# Reading side-chain swaps in a minibinder for a bacterial DUF7689 protein

Target, a bacterial DUF7689 domain-containing protein (possibly one domain of it): MPARLESLFSNLKQANYKITSEESRWYNCTAFAAGETHRWWWPIGAYWPEQAPRHETIESFILAFRALGYAPCDDGALEVGYEKVAIYADESGVPTHMARQLPSGMWTSKCGSLQDIEHETSEALAGFGPSAYGVVVRFLKRSMQK

Starting minibinder: NPEEREEYQKEVMNRLADRFDELRDRYEAGPSEEIKEEIREVLRGLSEEERHIMRAGGLIETAKLILN

Predicted structure:
Amino acid sequence: MPARLESLFSNLKQANYKITSEESRWYNCTAFAAGETHRWWWPIGAYWPEQAPRHETIESFILAFRALGYAPCDDGALEVGYEKVAIYADESGVPTHMARQLPSGMWTSKCGSLQDIEHETSEALAGFGPSAYGVVVRFLKRSMQK
Amino acid sequence: NPEEREEYQKEVMNRLADRFDELRDRYEAGPSEEIKEEIREVLRGLSEEERHIMRAGGLIETAKLILN
Repeated sequence: MPARLESLFSNLKQANYKITSEESRWYNCTAFAAGETHRWWWPIGAYWPEQAPRHETIESFILAFRALGYAPCDDGALEVGYEKVAIYADESGVPTHMARQLPSGMWTSKCGSLQDIEHETSEALAGFGPSAYGVVVRFLKRSMQK
Repeated sequence: NPEEREEYQKEVMNRLADRFDELRDRYEAGPSEEIKEEIREVLRGLSEEERHIMRAGGLIETAKLILN
């Protein structure tokens, strides 16, 4: 029987992801992409950096992650000396998810109230319709910190 | 103040998530239109603030799976 995540996300297959946490409500996808597991990040109703407007827009997410040193970049390819995050949006352009790139070039995501996963590509959670987060609309990168 | 608002938001999210987790577990144990209708009633009863909190916590995605 496929795992609950595979029934939710049509592009997840047993071979292209692994579960790396328990289910949790202590943090959400945006906080996890920011490297935090102790609170939620969201423009409305949660923590959000002061420099970003409290709107559920891609531009607000870009501004919020600028506070962490991120800037837009062209793609999710692994670049030496950089780390990346991806912003997903639905067909209406509303932000739905964020993923964080690992040093291996794989991605990690918090899937709502479910688990953290590591997934081979950002596209593993992408697609339109109820079985995906939409598409990746932005990649952001920053210099790696020691 | 920000600390009191954060505590309130956590309380609201936990209450909503508990309700959804209970409905999800019941649905997985015995699928029925009655349980789907209970989920729809929870979604219909959300205030605007509660709907934002549910989106922030990813509960909308879980509801989509069950209602499809």

The target's site includes helical Arg4, Ser7 and Leu8, strand residues Thr96 and Leu114, and loops bearing Arg25, Trp40, Trp42, Ser113 and Tyr133. The binder meets it mainly with helices 1, 3 and 4. All structures and binding outcomes here are computed, not measured.

Each step alters the parent sequence, meaning the best design so far. Swapped residues always belong to the binder, and the partners they touch belong to the target.

## Step 1: Asn68Ile

Asn68, at the binder's tail, rests on target Pro130. Does Asn68Ile tend to improve or spoil predicted binding?

Result: It seems to do neither. Isoleucine lies against the same proline, so the added hydrophobicity apparently finds nothing new to cover. The parent sequence stays.

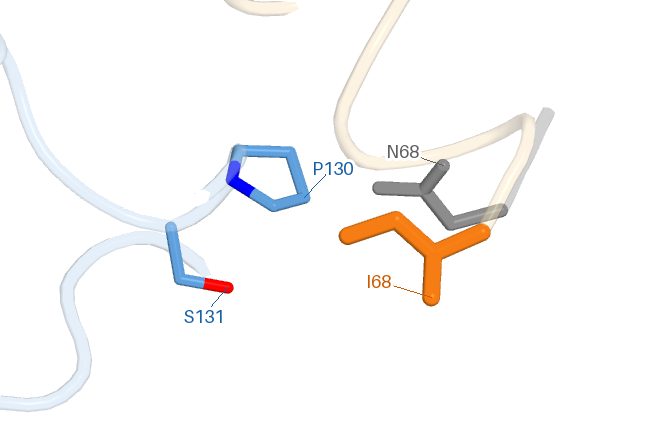
Asn68Ile near Pro130 and Ser131, with the old side chain gray, the new one orange and target residues blue. Dashes in these pictures mark polar contacts in a single prediction; the description keeps to bonds found in a majority of the models.

## Step 2: Gln9Ser/Ala17Asp

In helix 1, Gln9 touches target Gly45 and hydrogen-bonds to its backbone, while Ala17 packs against Arg25. Is there any predicted binding penalty from Gln9Ser/Ala17Asp?

Result: None, and no bonus either. Ser9 keeps the hydrogen bond, and Asp17 adds a salt bridge to Arg25 and a hydrogen bond to Ser113. The cost of stripping water from a carboxylate may offset these gains. Neither swap is kept.

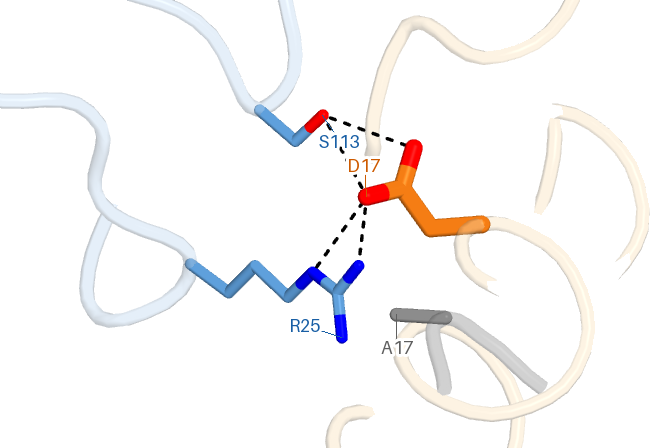
Ala17Asp beside target Arg25 and Ser113.

## Step 3: His52Tyr/Asn68Val

His52 in helix 3 leans on target Ile44, and Asn68 on Pro130. How does His52Tyr/Asn68Val alter modelled recognition of the target?

Result: Predicted recognition is essentially unchanged. Both replacements keep the same partners, which suggests they simply do the same jobs. The parent sequence stands.

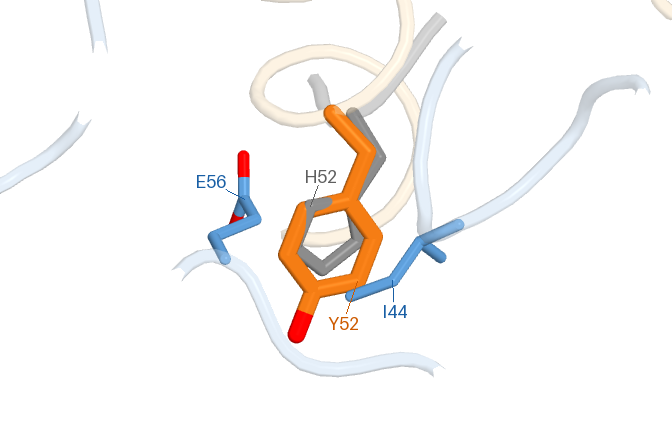
His52Tyr with target Ile44 and Glu56.

## Step 4: Arg55Asn/Glu61Ala

Arg55 in helix 3 lies on target Trp42 and forms a salt bridge with Glu56. Glu61 in helix 4 touches Tyr133. Is Arg55Asn/Glu61Ala predicted to strengthen or weaken binding?

Result: Neither; predicted binding stays about the same. Both aromatic contacts survive, and Asn55 hydrogen-bonds to Glu56. Neither binder charge seems essential here, and the pair is set aside.

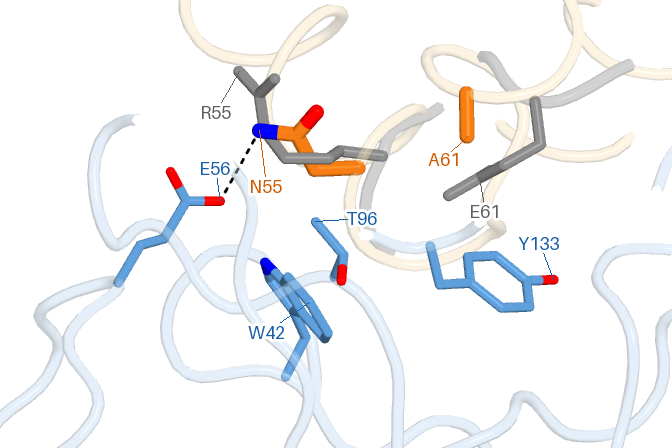
Arg55Asn/Glu61Ala among target Trp42, Glu56, Thr96 and Tyr133.

## Step 5: Asn14Tyr/Arg24Gln

In helix 1, Asn14 only grazes target Arg25, while Arg24 presses against the similarly charged Arg4. Would Asn14Tyr/Arg24Gln make the binder better?

Result: Probably not; the prediction looks unchanged. Tyr14 settles against Arg25, while Gln24 has no lasting partner. Relief from repulsion may be balanced by lost packing. The parent sequence remains.

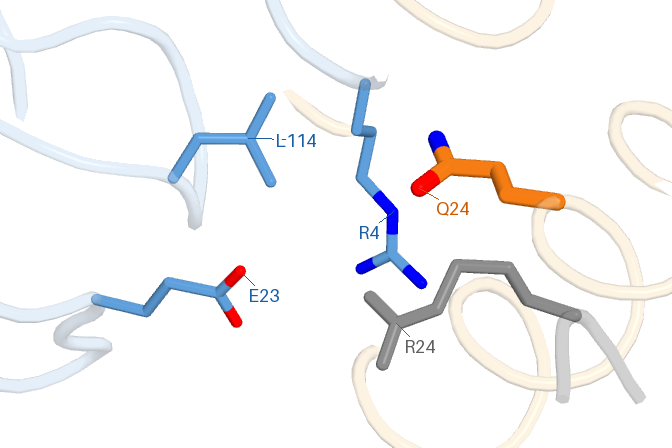
Arg24Gln near target Arg4, Glu23 and Leu114.

## Step 6: Arg55Lys/Gly58Thr

Arg55 contacts target Trp42 and Glu56, and Gly58, in a loop, brushes Gly112. Does Arg55Lys/Gly58Thr leave predicted binding unchanged?

Result: Yes, about unchanged. Lysine preserves the packing and salt bridge, and Thr58 merely skims Cys29, Thr96 and Gly112, probably too lightly to matter. Neither swap carries forward.

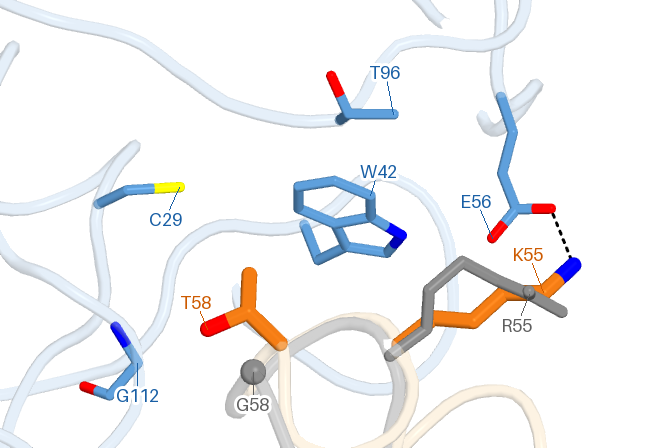
Arg55Lys/Gly58Thr with target Cys29, Trp42, Glu56, Thr96 and Gly112.

## Step 7: Ala56Gln

Ala56 in helix 3 nestles against target Trp40 and Trp42, its backbone hydrogen-bonded to Asn28. Does Ala56Gln tend to improve or spoil predicted binding?

Result: It tends to spoil it. The complex can no longer be modelled with confidence, so new contacts are unknown. A likely explanation is that the space by the tryptophans fits a methyl group but not a long polar side chain. Alanine stays.

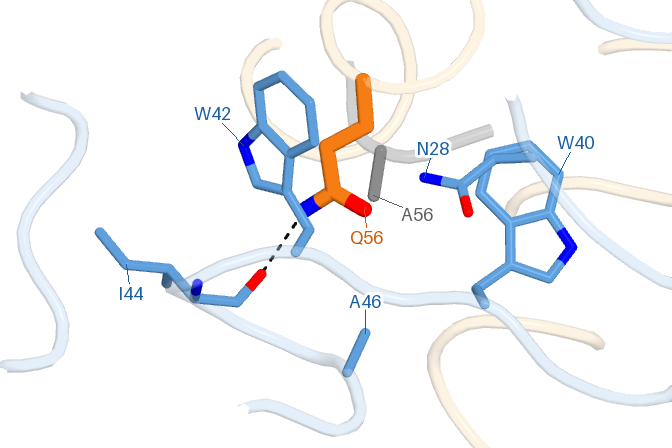
Ala56Gln amid target Asn28, Trp40, Trp42, Ile44 and Ala46.

## Step 8: Met13Phe

Met13 in helix 1 packs against target Trp40. Is there any predicted binding penalty from Met13Phe?

Result: None; it brings a large predicted bonus. Phe13 touches both Trp40 and Arg25, and binder Asn14 gains a hydrogen bond to Arg25. A rigid aromatic ring plausibly fits these flat groups better than flexible methionine does. This becomes the parent sequence.

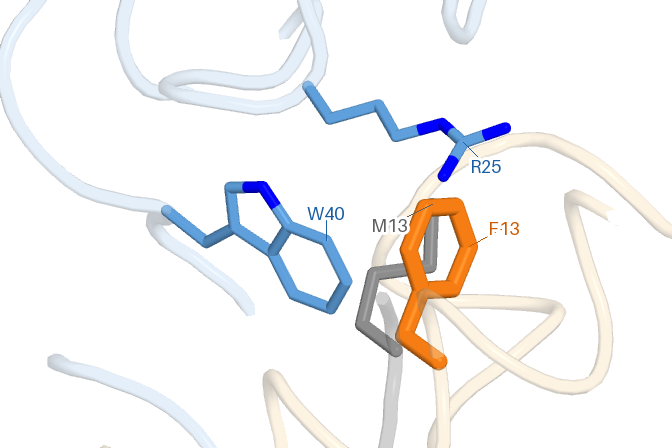
Met13Phe beside target Arg25 and Trp40.

## Step 9: Gly58Gln

The loop residue Gly58 makes only glancing contact with target Gly112. How does Gly58Gln alter modelled recognition?

Result: Predicted recognition hardly changes. Yet Gln58 packs against Cys29, Gly112 and Tyr133, and hydrogen-bonds to His97 and the backbones of Thr96 and Gly112. These contacts do not explain the flat outcome. Glycine is retained.

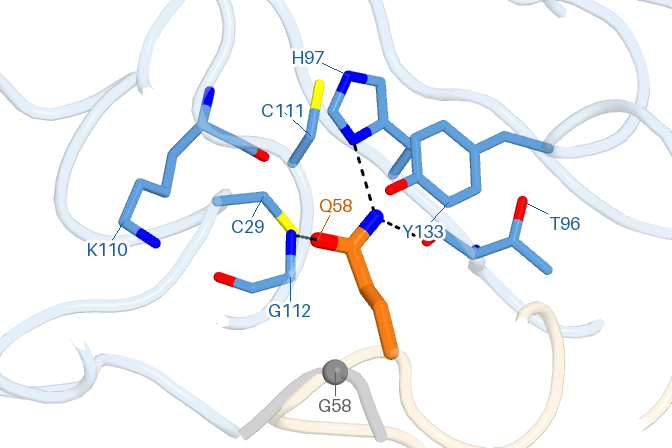
Gly58Gln with target Cys29, Thr96, His97, Lys110, Cys111, Gly112 and Tyr133.

## Step 10: Phe13Leu/Ile35Val

Phe13 lies against target Arg25 and Trp40, while Ile35 in helix 2 has no regular target partner. Is Phe13Leu/Ile35Val predicted to strengthen or weaken binding?

Result: It is predicted to weaken it. Leu13 touches only Trp40, and Val35 stays clear of the target. Losing the ring is the likelier cause, given step 8, though an effect of valine on the binder's fold cannot be excluded. Both swaps are dropped.

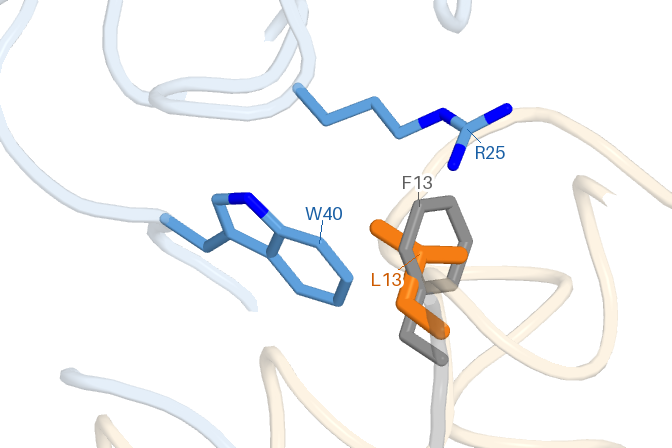
Phe13Leu beside target Arg25 and Trp40.

## Step 11: Glu61Asp

Glu61 in helix 4 now packs against target Thr96 and Tyr133. Would Glu61Asp make the binder better?

Result: Probably not; predicted binding looks worse. Aspartate keeps Tyr133 but loses Thr96. Since alanine was tolerated in step 4's pair, shortness alone is an unlikely reason. A charge held close to the backbone may suit this surface, or the helix, poorly. Glutamate stays.

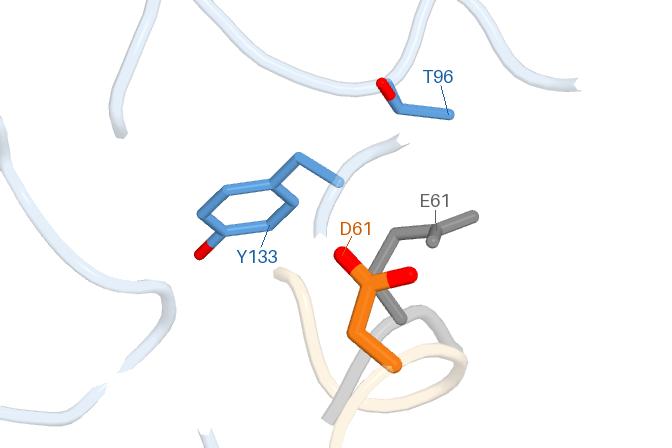
Glu61Asp near target Thr96 and Tyr133.

## Step 12: Gln9Asn/Asn14Asp

In the current parent, Gln9 scarcely reaches target Gly45, and Asn14 hydrogen-bonds to Arg25. Does Gln9Asn/Asn14Asp leave predicted binding unchanged?

Result: No, predicted binding goes up. Asn9 hydrogen-bonds to the Gly45 backbone, and Asp14 forms a salt bridge with Arg25. Either could be responsible, and both join the parent sequence.

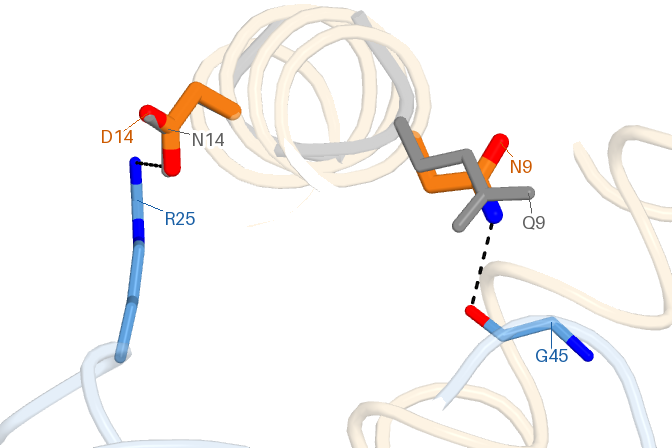
Gln9Asn/Asn14Asp with target Arg25 and Gly45.

## Step 13: Ala17Gln/His52Asn

Ala17 sits against target Arg25, and His52 against Ile44. Does Ala17Gln/His52Asn tend to improve or spoil predicted binding?

Result: It tends to spoil it, by a wide margin. Both contacts persist and Gln17 even hydrogen-bonds to Ser113, so the contacts offer no clear explanation. Crowding at 17 or the missing ring at 52 are possibilities. The parent sequence is kept.

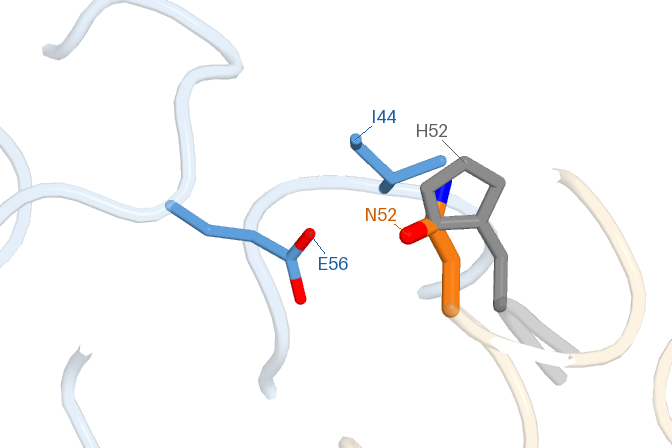
His52Asn near target Ile44 and Glu56.

## Step 14: Glu28Ile/Leu59Phe

Glu28 in helix 1 packs against target Arg4 in a salt bridge, while Leu59 in helix 4 just brushes Ser113. Is there any predicted binding penalty from Glu28Ile/Leu59Phe?

Result: None; the prediction shows a bonus. Ile28 covers Arg4, Ser7 and Leu8, and Phe59 meets Arg25, Trp40 and Ser113. Binder Asp21 and Arg24 gain hydrogen bonds to Ser113, and Arg24 reaches Leu114. Meanwhile, Asn9 loses its bond to Gly45, and Phe13 and Asp14 lose their Arg25 interactions. Broader nonpolar packing seems to outweigh these losses, and both swaps carry forward.

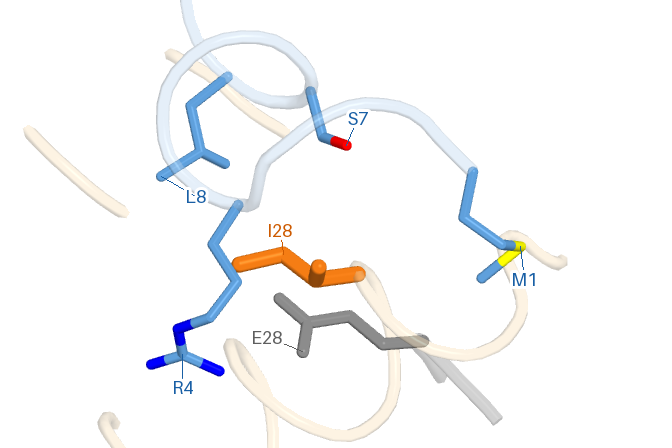
Glu28Ile with target Met1, Arg4, Ser7 and Leu8.

## Step 15: Ile28Glu/Ile60Leu

Ile28 rests on target Arg4, Ser7 and Leu8, while Ile60 in helix 4 makes no consistent target contact. How does Ile28Glu/Ile60Leu alter modelled recognition?

Result: Predicted recognition worsens sharply. Glu28 restores the Arg4 salt bridge but leaves Ser7 and Leu8. Binder Asn9 and Phe13 regain earlier contacts, while helix 4 loses those from Phe59 to Trp40, Lys64 to Asp90 and Leu65 to Tyr133. Isoleucine at 28 probably anchors the pose, although Leu60, still away from the target, could disturb helix 4. Neither swap is kept.

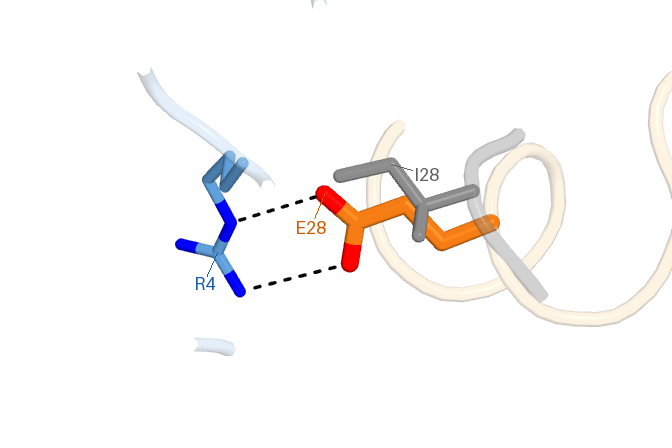
Ile28Glu near target Arg4, with the old binder laid onto the new pose.

## Step 16: Arg24Ala/Arg55Lys

Arg24, still near target Arg4, now packs against Leu8 and Leu114, pairs with Glu23 and hydrogen-bonds to Ser113. Arg55 lies on Trp42 and hydrogen-bonds to the Pro95 backbone. Is Arg24Ala/Arg55Lys predicted to strengthen or weaken binding?

Result: It is predicted to weaken it greatly. Lys55 keeps both contacts, but Ala24 only grazes Leu8. Binder Asp21 also loses Ser113, and Phe59 loses Arg25 and Trp40. Arg24 is the likelier key: it seemed dispensable in step 5, but had not yet acquired these partners. Both arginines stay.

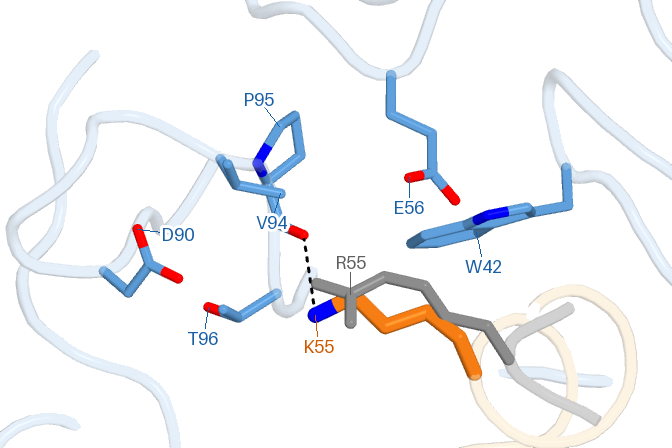
Arg55Lys among target Trp42, Glu56, Asp90, Val94, Pro95 and Thr96.

## What this target wants

The best design comes from step 14 and carries Gln9Asn/Met13Phe/Asn14Asp/Glu28Ile/Leu59Phe. Its modelled interface is confident, and its predicted binding is far better than the starting design's.

Final sequence: NPEEREEYNKEVFDRLADRFDELRDRYIAGPSEEIKEEIREVLRGLSEEERHIMRAGGFIETAKLILN

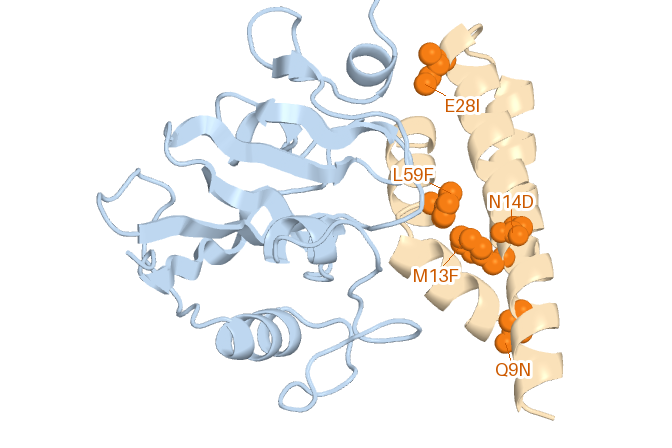
The final complex, with the target pale blue, the binder pale orange and side chains that differ from the start as orange spheres.

The predictions favor aromatic packing around target Trp40, most clearly from binder Phe13, with Phe59 alongside and a small alanine at 56. They also favor a hydrophobic residue at 28 against target Leu8 and, in this pose, arginine at 24 reaching Glu23, Ser113 and Leu114. Binder Asp18 and Asp21 complement target Arg25, and Glu61 and Leu65 cover Tyr133, though of these only position 61 was varied.

The models argue against glutamine at 56 and aspartate at 61. Evidence from paired swaps also cautions against leucine at 13, alanine at 24, glutamate at 28, and glutamine at 17 combined with asparagine at 52. Positions 58 and 68 appear tolerant, and extra hydrogen bonds or salt bridges do not reliably improve predicted binding.